The target was a YlxR domain-containing protein from the Terrabacteria group.

Target sequence: MKQKKIPLRKCIASQEMFPKKSLIRIVRTPDNEVLIDPTSKKSGRGAYLCAKEDYIDLAQKRKAIERALKVQVDPVLYDQLREYAKTVIHDE

Starting nanobody, numbered sequentially along the chain: QLQLVESGGGLVQAGGSMRLSCAASGTIDYFLMGWHRQAPGKQRELVAKIIADITRYDDSVKGRFTISRDNTKNTVYLQMNSLKVEDTAVYYCAAQDVNRLTYDYWGQGTQVTVSS

Folding the sequences together gives this model.
Amino acid sequence: MKQKKIPLRKCIASQEMFPKKSLIRIVRTPDNEVLIDPTSKKSGRGAYLCAKEDYIDLAQKRKAIERALKVQVDPVLYDQLREYAKTVIHDE
Amino acid sequence: QLQLVESGGGLVQAGGSMRLSCAASGTIDYFLMGWHRQAPGKQRELVAKIIADITRYDDSVKGRFTISRDNTKNTVYLQMNSLKVEDTAVYYCAAQDVNRLTYDYWGQGTQVTVSS
Repeated sequence: MKQKKIPLRKCIASQEMFPKKSLIRIVRTPDNEVLIDPTSKKSGRGAYLCAKEDYIDLAQKRKAIERALKVQVDPVLYDQLREYAKTVIHDE
Repeated sequence: QLQLVESGGGLVQAGGSMRLSCAASGTIDYFLMGWHRQAPGKQRELVAKIIADITRYDDSVKGRFTISRDNTKNTVYLQMNSLKVEDTAVYYCAAQDVNRLTYDYWGQGTQVTVSS
């Protein structure tokens, strides 16, 4: 089995490096919206977060998205991230 | 609002193949797209879902069904191989905006009938 080079990104909650495919990109758009970006193509400043509930909880506790994107974040975003991680990246 | 139109259903013999299409009225880049099915007398169940290049399948269809998308046509496909009589159902295309979890969009459905 031949492995291609897989890009790594730092998780903003743990500061550990993960394959980009295991991370959720959160973007602050030029219009200052904070969105989940499944495509990795949305314009704006991005931050990456491991797609697991434990890491999302840690990010919320530490305000990791707020610090990384220099923006206030509605708590509902963390709920959206939990649902996204469950339904898209992990088996329910 | 986003509109979804399924096509490709019909009658097929067991062991056969069929491809369903779901055309969306706009970009689906930020939508979790899925195929669901409802057999007579049963609850609607997830068959497969896709967002970006991530796919997931119900165990009953793994290895037989493939979900895919065409970015240039805003279209999602379900390739169904090795069809069984128990795959008989109305198949629905669905979309959920990952940034607005309170909205679901559904097509009208297309009938798939697998004869023995």

All structures and binding outcomes described here were predicted, not measured.

## Variant 1

Taken together, leucine in place of Ile51 and methionine in place of Asn99 were predicted to disfavor binding strongly relative to the parent, here the starting nanobody. In the parent, Ile51 of CDR2 lay against target Pro38 and Val88, while Asn99 of CDR3 touched target Leu35 and hydrogen-bonded to the backbone of target Ile36. Methionine lacks asparagine's amide and may have forfeited that bond, but the variant could not be placed reliably on the target.

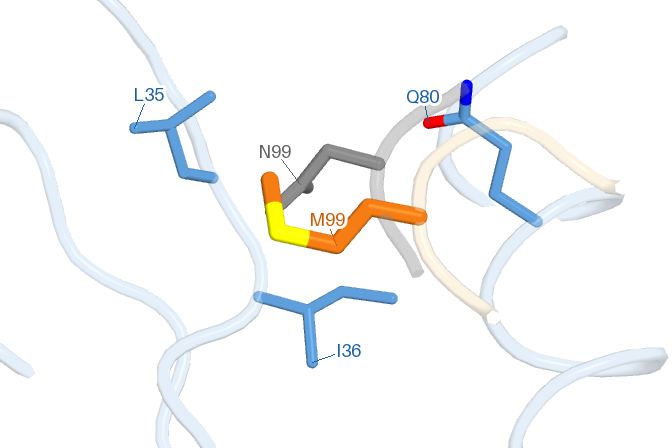
Methionine (orange) in place of Asn99 (gray), with target Leu35, Ile36 and Gln80 (blue). Each close-up shows one of several predicted models, with close polar atoms joined by dashes; some don't hold up in repeat predictions, and the text doesn't count them.

## Variant 2

With asparagine in place of Lys49, phenylalanine in place of Ile51 and tyrosine in place of Asn99, predicted binding was far weaker than the parent's. Lys49 of CDR2 had hydrogen-bonded to the backbone of target Thr87. Asparagine might not reach that far, and the two rings might crowd the interface, although no dependable complex emerged to show either effect.

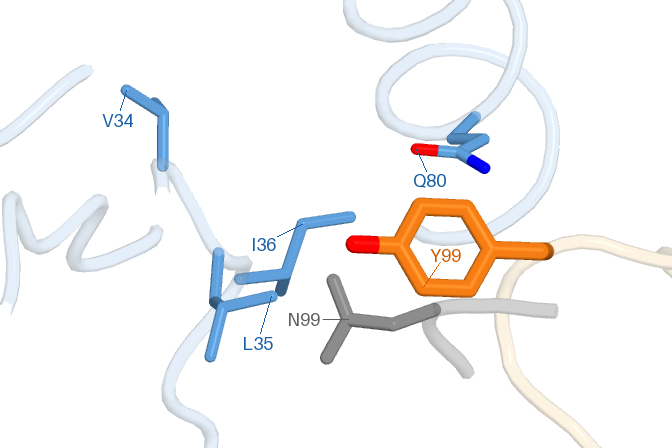
Tyrosine in place of Asn99, overlaid on the parent's pose, with target Leu35, Ile36 and Gln80.

## Variant 3

The binder with histidine in place of Tyr30, lysine in place of Arg56 and serine in place of Asn99 was a much weaker predicted hit than the parent. Tyr30 of CDR1 had rested on target Thr39 and Lys42, and Arg56 of CDR2 on target Asp91. The new contacts were uncertain, but serine, though polar, may be too short to bond as Asn99 did.

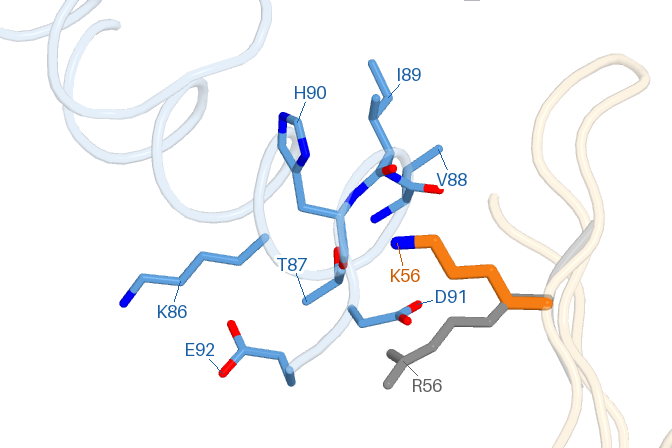
Lysine in place of Arg56, overlaid on the parent's pose, with target Lys86 through Glu92.

## Variant 4

The variant with glutamine in place of Tyr30, tyrosine in place of Ala52 and tryptophan in place of Val98 was predicted to bind far less strongly than the parent. Val98 of CDR3 had nestled among target Ile36, Pro38 and Tyr84, while Ala52 of CDR2 grazed that proline. No clear binding mode remained; tryptophan plausibly overfilled a hydrophobic site suited to valine.

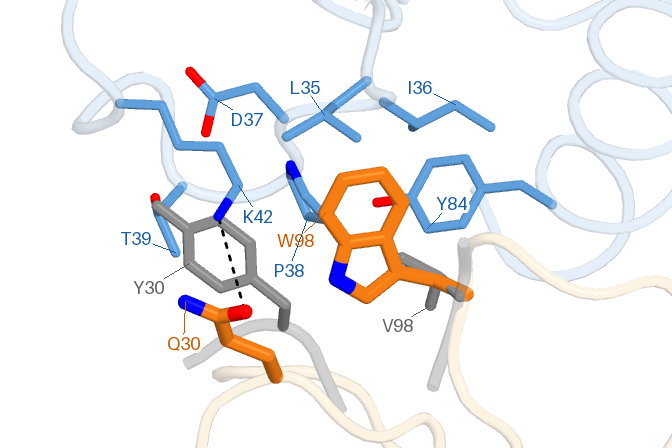
Tryptophan in place of Val98 and glutamine in place of Tyr30, with target Ile36, Pro38, Lys42 and Tyr84.

## Variant 5

Predicted binding was severely impaired by histidine in place of Lys49 and tryptophan in place of Asn99. Both original side chains had hydrogen-bonded to the target's backbone, at Thr87 and Ile36 respectively. Such bonds depend on distance and direction, which the rings may not have reproduced, though their placement was unresolved.

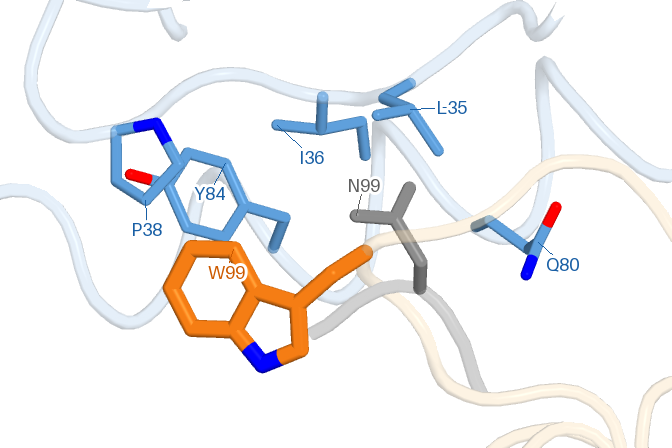
Tryptophan in place of Asn99, with target Leu35, Ile36, Gln80 and Tyr84.

## Variant 6

With arginine in place of Tyr30 and threonine in place of Val98, computed affinity stood far below the parent's. Without a trustworthy complex, two explanations remained open. Arginine would bring positive charge near target Lys42, and threonine, although shaped like valine, would bring a hydroxyl into the hydrophobic site beside target Ile36.

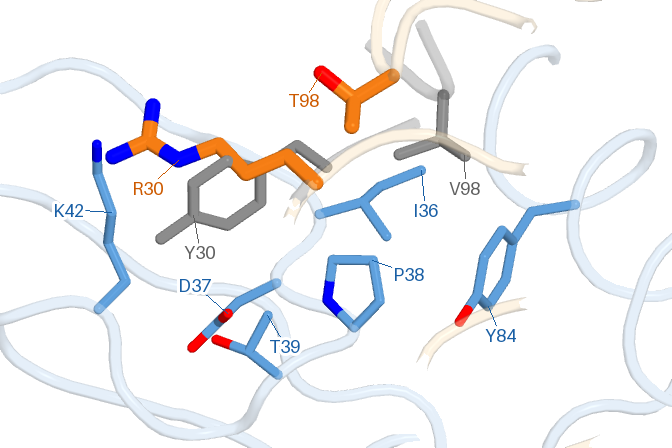
Threonine in place of Val98 and arginine in place of Tyr30, overlaid on the parent's pose, with target Ile36, Pro38, Lys42 and Tyr84.

## Variant 7

As a pair, valine in place of Ile51 and arginine in place of Gln96 were predicted to favor binding. Gln96 of CDR3 had made no persistent contact, whereas arginine formed a salt bridge with target Glu83. The smaller valine kept its contact with target Pro38 but lost Val88, and binder Leu101 gained one with target Asp79. The charge pair was a plausible source of the gain, though neither edit was tested alone. Both were carried forward in the new parent.

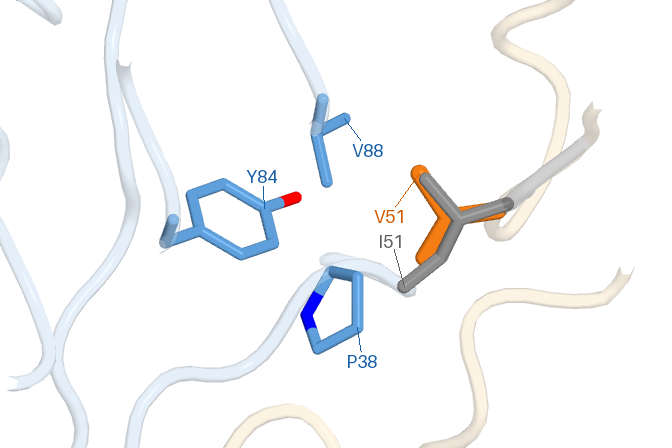
Valine in place of Ile51, with target Pro38, Tyr84 and Val88.

## Variant 8

With asparagine in place of Lys49, glutamine in place of Ala52 and serine in place of Ile54, modelled binding was much weaker than for the new parent. There, Lys49 touched target Thr87 and Ala52 touched target Pro38, while Ile54 had no stable partner. Lost reach at position 49 or added bulk at 52 could explain why this altered CDR2 yielded no convincing fit.

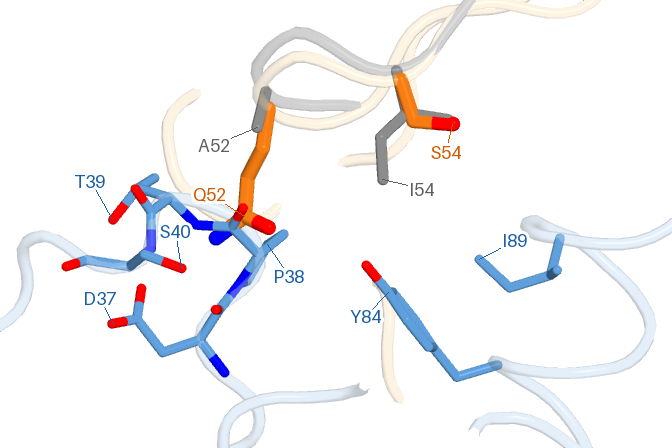
Glutamine in place of Ala52 and serine in place of Ile54, overlaid on the parent's pose, with target Pro38, Thr39 and Ile89.

## Variant 9

Phenylalanine in place of Asp29 and tryptophan in place of Asn99 gave a far weaker predicted hit than the parent. Asp29 of CDR1 had only brushed target Pro38 and Thr39, whereas Asn99 bonded to target Ile36 and, through its own backbone, to target Gln80. Losing asparagine therefore seemed the likelier cause, although the variant's contacts could not be established.

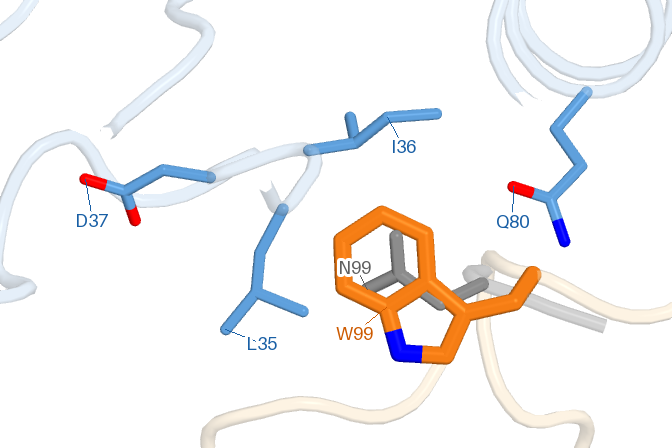
Tryptophan in place of Asn99, with target Leu35, Ile36, Asp37 and Gln80.

## Variant 10

The variant with glycine in place of Ala52 and isoleucine in place of Val98 was predicted to bind less strongly than the parent. Isoleucine still met target Ile36 and Tyr84 but lost Pro38, and glycine only skimmed the proline against which alanine had rested. Binder Leu101 also lost target Asp79. Even these conservative edits apparently loosened the fit around the proline.

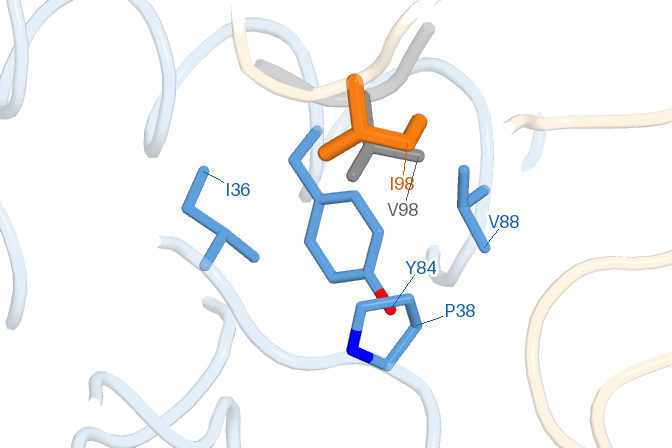
Isoleucine in place of Val98, with target Ile36, Pro38, Tyr84 and Val88.

## Variant 11

Modelled binding was greatly impaired with glutamate in place of Leu32 and threonine in place of Val98. Leu32 of CDR1 had leaned on target Thr87, and Val98 had occupied its hydrophobic site. Both edits added polar groups that are costly to bury, perhaps explaining the absence of a well-defined complex.

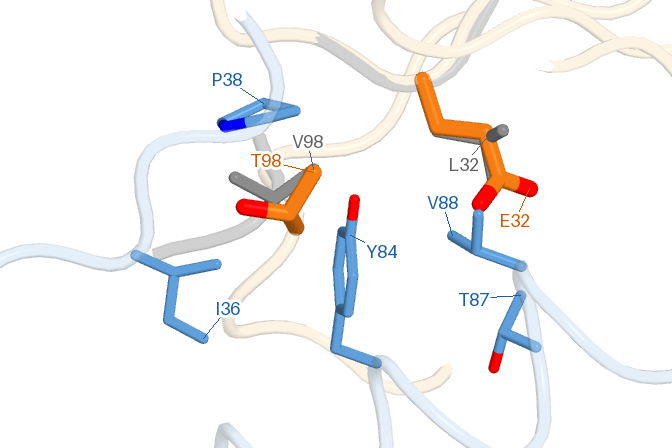
Threonine in place of Val98 and glutamate in place of Leu32, overlaid on the parent's pose, with target Ile36, Tyr84, Thr87 and Val88.

## Variant 12

With alanine in place of Tyr30, serine in place of Asn99 and proline in place of Leu101, expected affinity fell far below the parent's. Tyr30 had covered target Asp37, Pro38 and Lys42, and Leu101 of CDR3 had met Asp79 and Gln80 on the target helix. The new arrangement was uncertain, but all three edits reduced side-chain surface, and proline may also have distorted the loop.

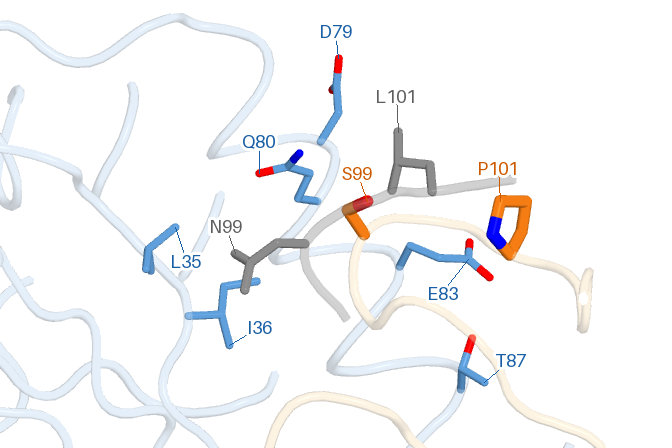
Serine in place of Asn99 and proline in place of Leu101, overlaid on the parent's pose, with target Ile36, Asp79 and Gln80.

## Variant 13

Together, aspartate in place of Tyr30 and tyrosine in place of Asn99 were predicted to disfavor binding heavily. Aspartate would exchange a broad ring for a negative charge near target Asp37, while tyrosine would remove the amide bonded to the target strand at Ile36. Either could explain why the variant found no secure position.

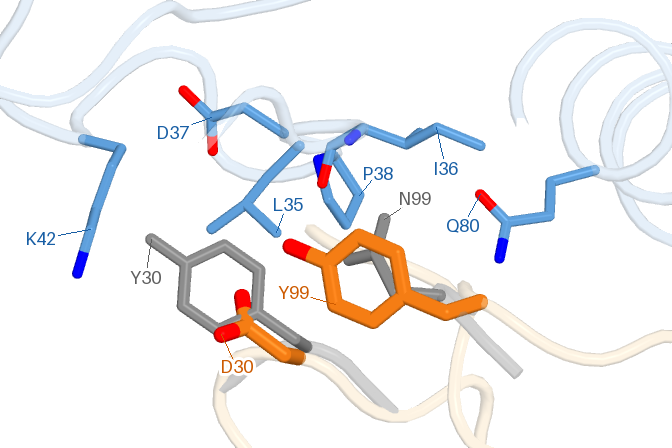
Tyrosine in place of Asn99 and aspartate in place of Tyr30, overlaid on the parent's pose, with target Ile36, Asp37 and Lys42.

## Variant 14

With phenylalanine in place of Tyr30 and tyrosine in place of Val98, computed binding was far weaker than the parent's. The first edit removed only a hydroxyl, whereas the second put a large ring where valine had fitted among target Ile36, Pro38 and Tyr84. Crowding there seemed the likelier fault, though no reliable structure confirmed it.

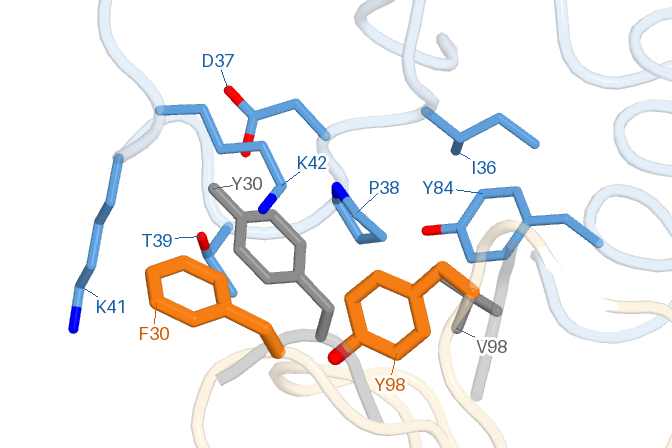
Tyrosine in place of Val98 and phenylalanine in place of Tyr30, with target Ile36, Pro38, Lys42 and Tyr84.

## Variant 15

The binder with phenylalanine in place of Tyr30, lysine in place of Arg56 and glycine in place of Thr102 was a stronger predicted hit than the parent. Phenylalanine retained target Asp37, Pro38 and Lys42 and added Thr39, suggesting that the hydroxyl was dispensable. Arg56 had formed a salt bridge with target Asp91 and a hydrogen bond to the backbone of target Ile89, but lysine made only glancing contact. Position 102 of CDR3 had no consistent partner before or after.

The gain could not be assigned to one edit, and all three passed into the new parent. Their success suggested that Lys56 and Phe30 had not been the main liabilities in variants 3 and 14.

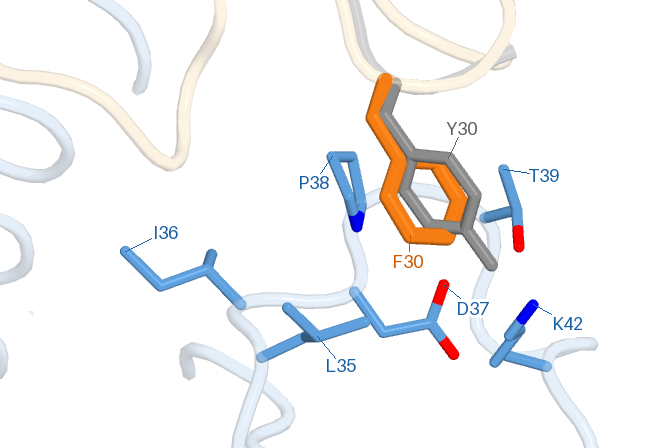
Phenylalanine in place of Tyr30, with target Asp37, Pro38, Thr39 and Lys42.

## Variant 16

The variant with asparagine in place of Lys49 and threonine in place of Val98 was expected to bind much less strongly than this parent. Lys49 had reached both Asp91 and the Thr87 backbone of the target, which a shorter, neutral side chain might not manage. Threonine again made a hydrophobic contact residue more polar, and no credible complex was obtained.

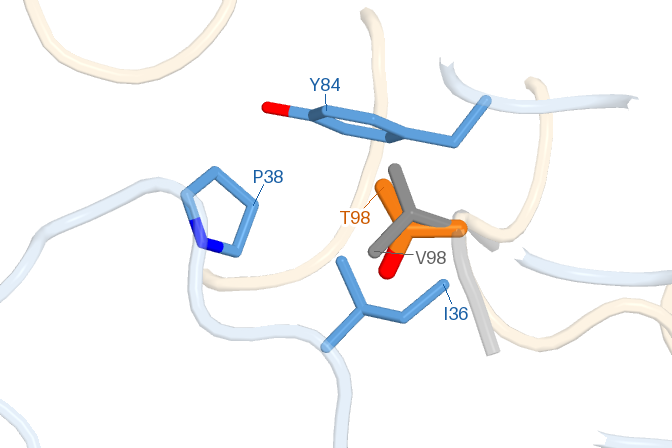
Threonine in place of Val98, overlaid on the parent's pose, with target Ile36, Pro38 and Tyr84.

## Variant 17

Predicted binding was improved with lysine in place of Tyr103 and glutamate in place of Asp104. Neither CDR3 position steadily touched the target before or after. Elsewhere, binder Arg96 exchanged its salt bridge with target Glu83 for a hydrogen bond to target Thr87. The loop may have shifted, but the contacts did not explain the gain. This variant became the parent.

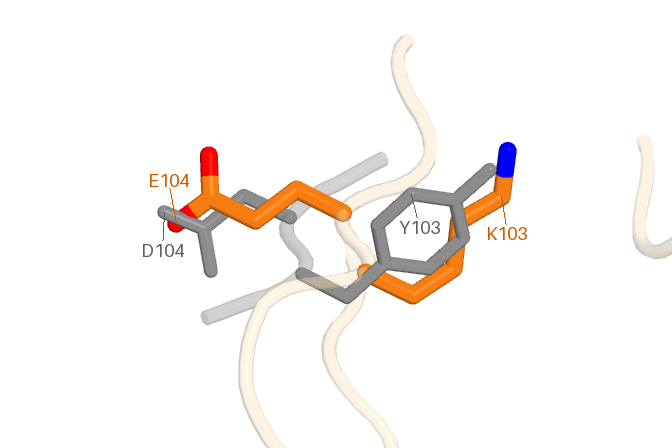
Lysine in place of Tyr103 and glutamate in place of Asp104, with no target residue close enough to draw.

## Variant 18

With alanine in place of Asp29, threonine in place of Val98 and phenylalanine in place of Leu101, modelled affinity stood far below the parent's. Asp29 had only grazed target Thr39, whereas Leu101 had lain along target Asp79, Gln80 and Glu83. A rigid ring might fit that helix poorly, but the binding geometry was undetermined, and threonine at position 98 again offered an alternative explanation.

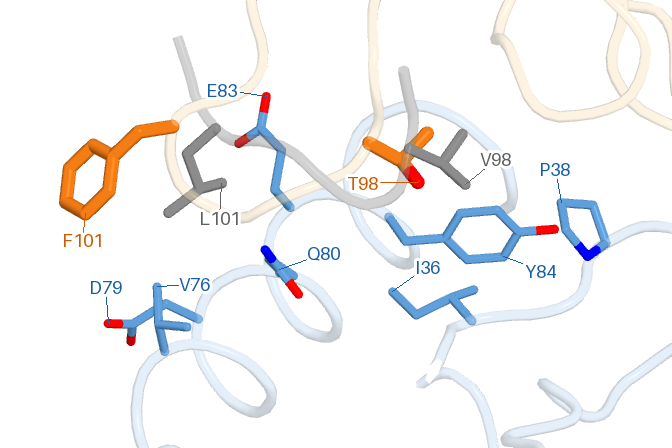
Threonine in place of Val98 and phenylalanine in place of Leu101, overlaid on the parent's pose, with target Ile36, Asp79, Gln80 and Glu83.

## The best design and the target's preferences

Variant 17 was the best design, with a confidently modelled interface and far better predicted binding than the starting nanobody. It carried Val51 and Arg96 from variant 7, Phe30, Lys56 and Gly102 from variant 15, and its own Lys103 and Glu104.

Final sequence: QLQLVESGGGLVQAGGSMRLSCAASGTIDFFLMGWHRQAPGKQRELVAKIVADITKYDDSVKGRFTISRDNTKNTVYLQMNSLKVEDTAVYYCAARDVNRLGKEYWGQGTQVTVSS

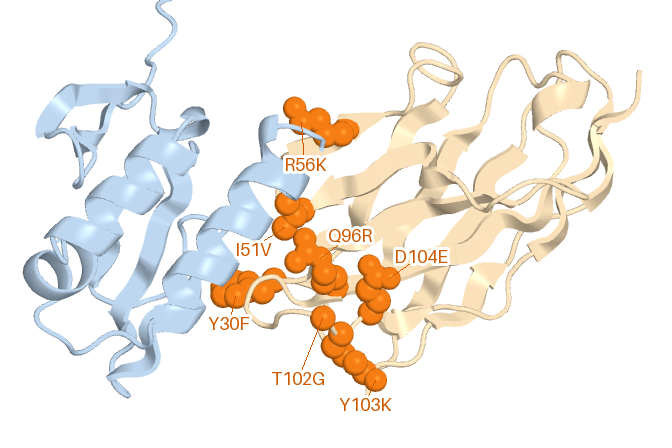
The final complex, with the target in pale blue, the binder in pale orange and side chains differing from the start as orange spheres.

Because no edit was made alone, the preferences at each position are inferences. In CDR3, the predictions favored a compact hydrophobic Val98 against target Ile36, Pro38 and Tyr84, and the amide of Asn99 bonded to the target's Ile36 backbone. Aliphatic Leu101 and long, basic Arg96 engaged the target helix. In the other loops, they favored an aromatic ring at position 30 over target Asp37, Pro38, Thr39 and Lys42, and nonpolar Leu32, Val51, Ala52 and Ile54 around target Pro38 and Val88. Long, basic side chains suited positions 49 and 56, where the final lysines both met target Asp91 and bonded to the target backbone at Thr87 and Ile89 respectively.

The predictions argued against larger or more polar residues at binder position 98, any of the replacements tried for Asn99, and shorter side chains at 49. More tentatively, they disfavored acidic residues at 30 or 32 and proline or phenylalanine at 101. Every predicted gain left Lys49, Val98 and Asn99 intact and came with conservative edits at the interface or changes to CDR3 positions that had lacked a lasting target contact.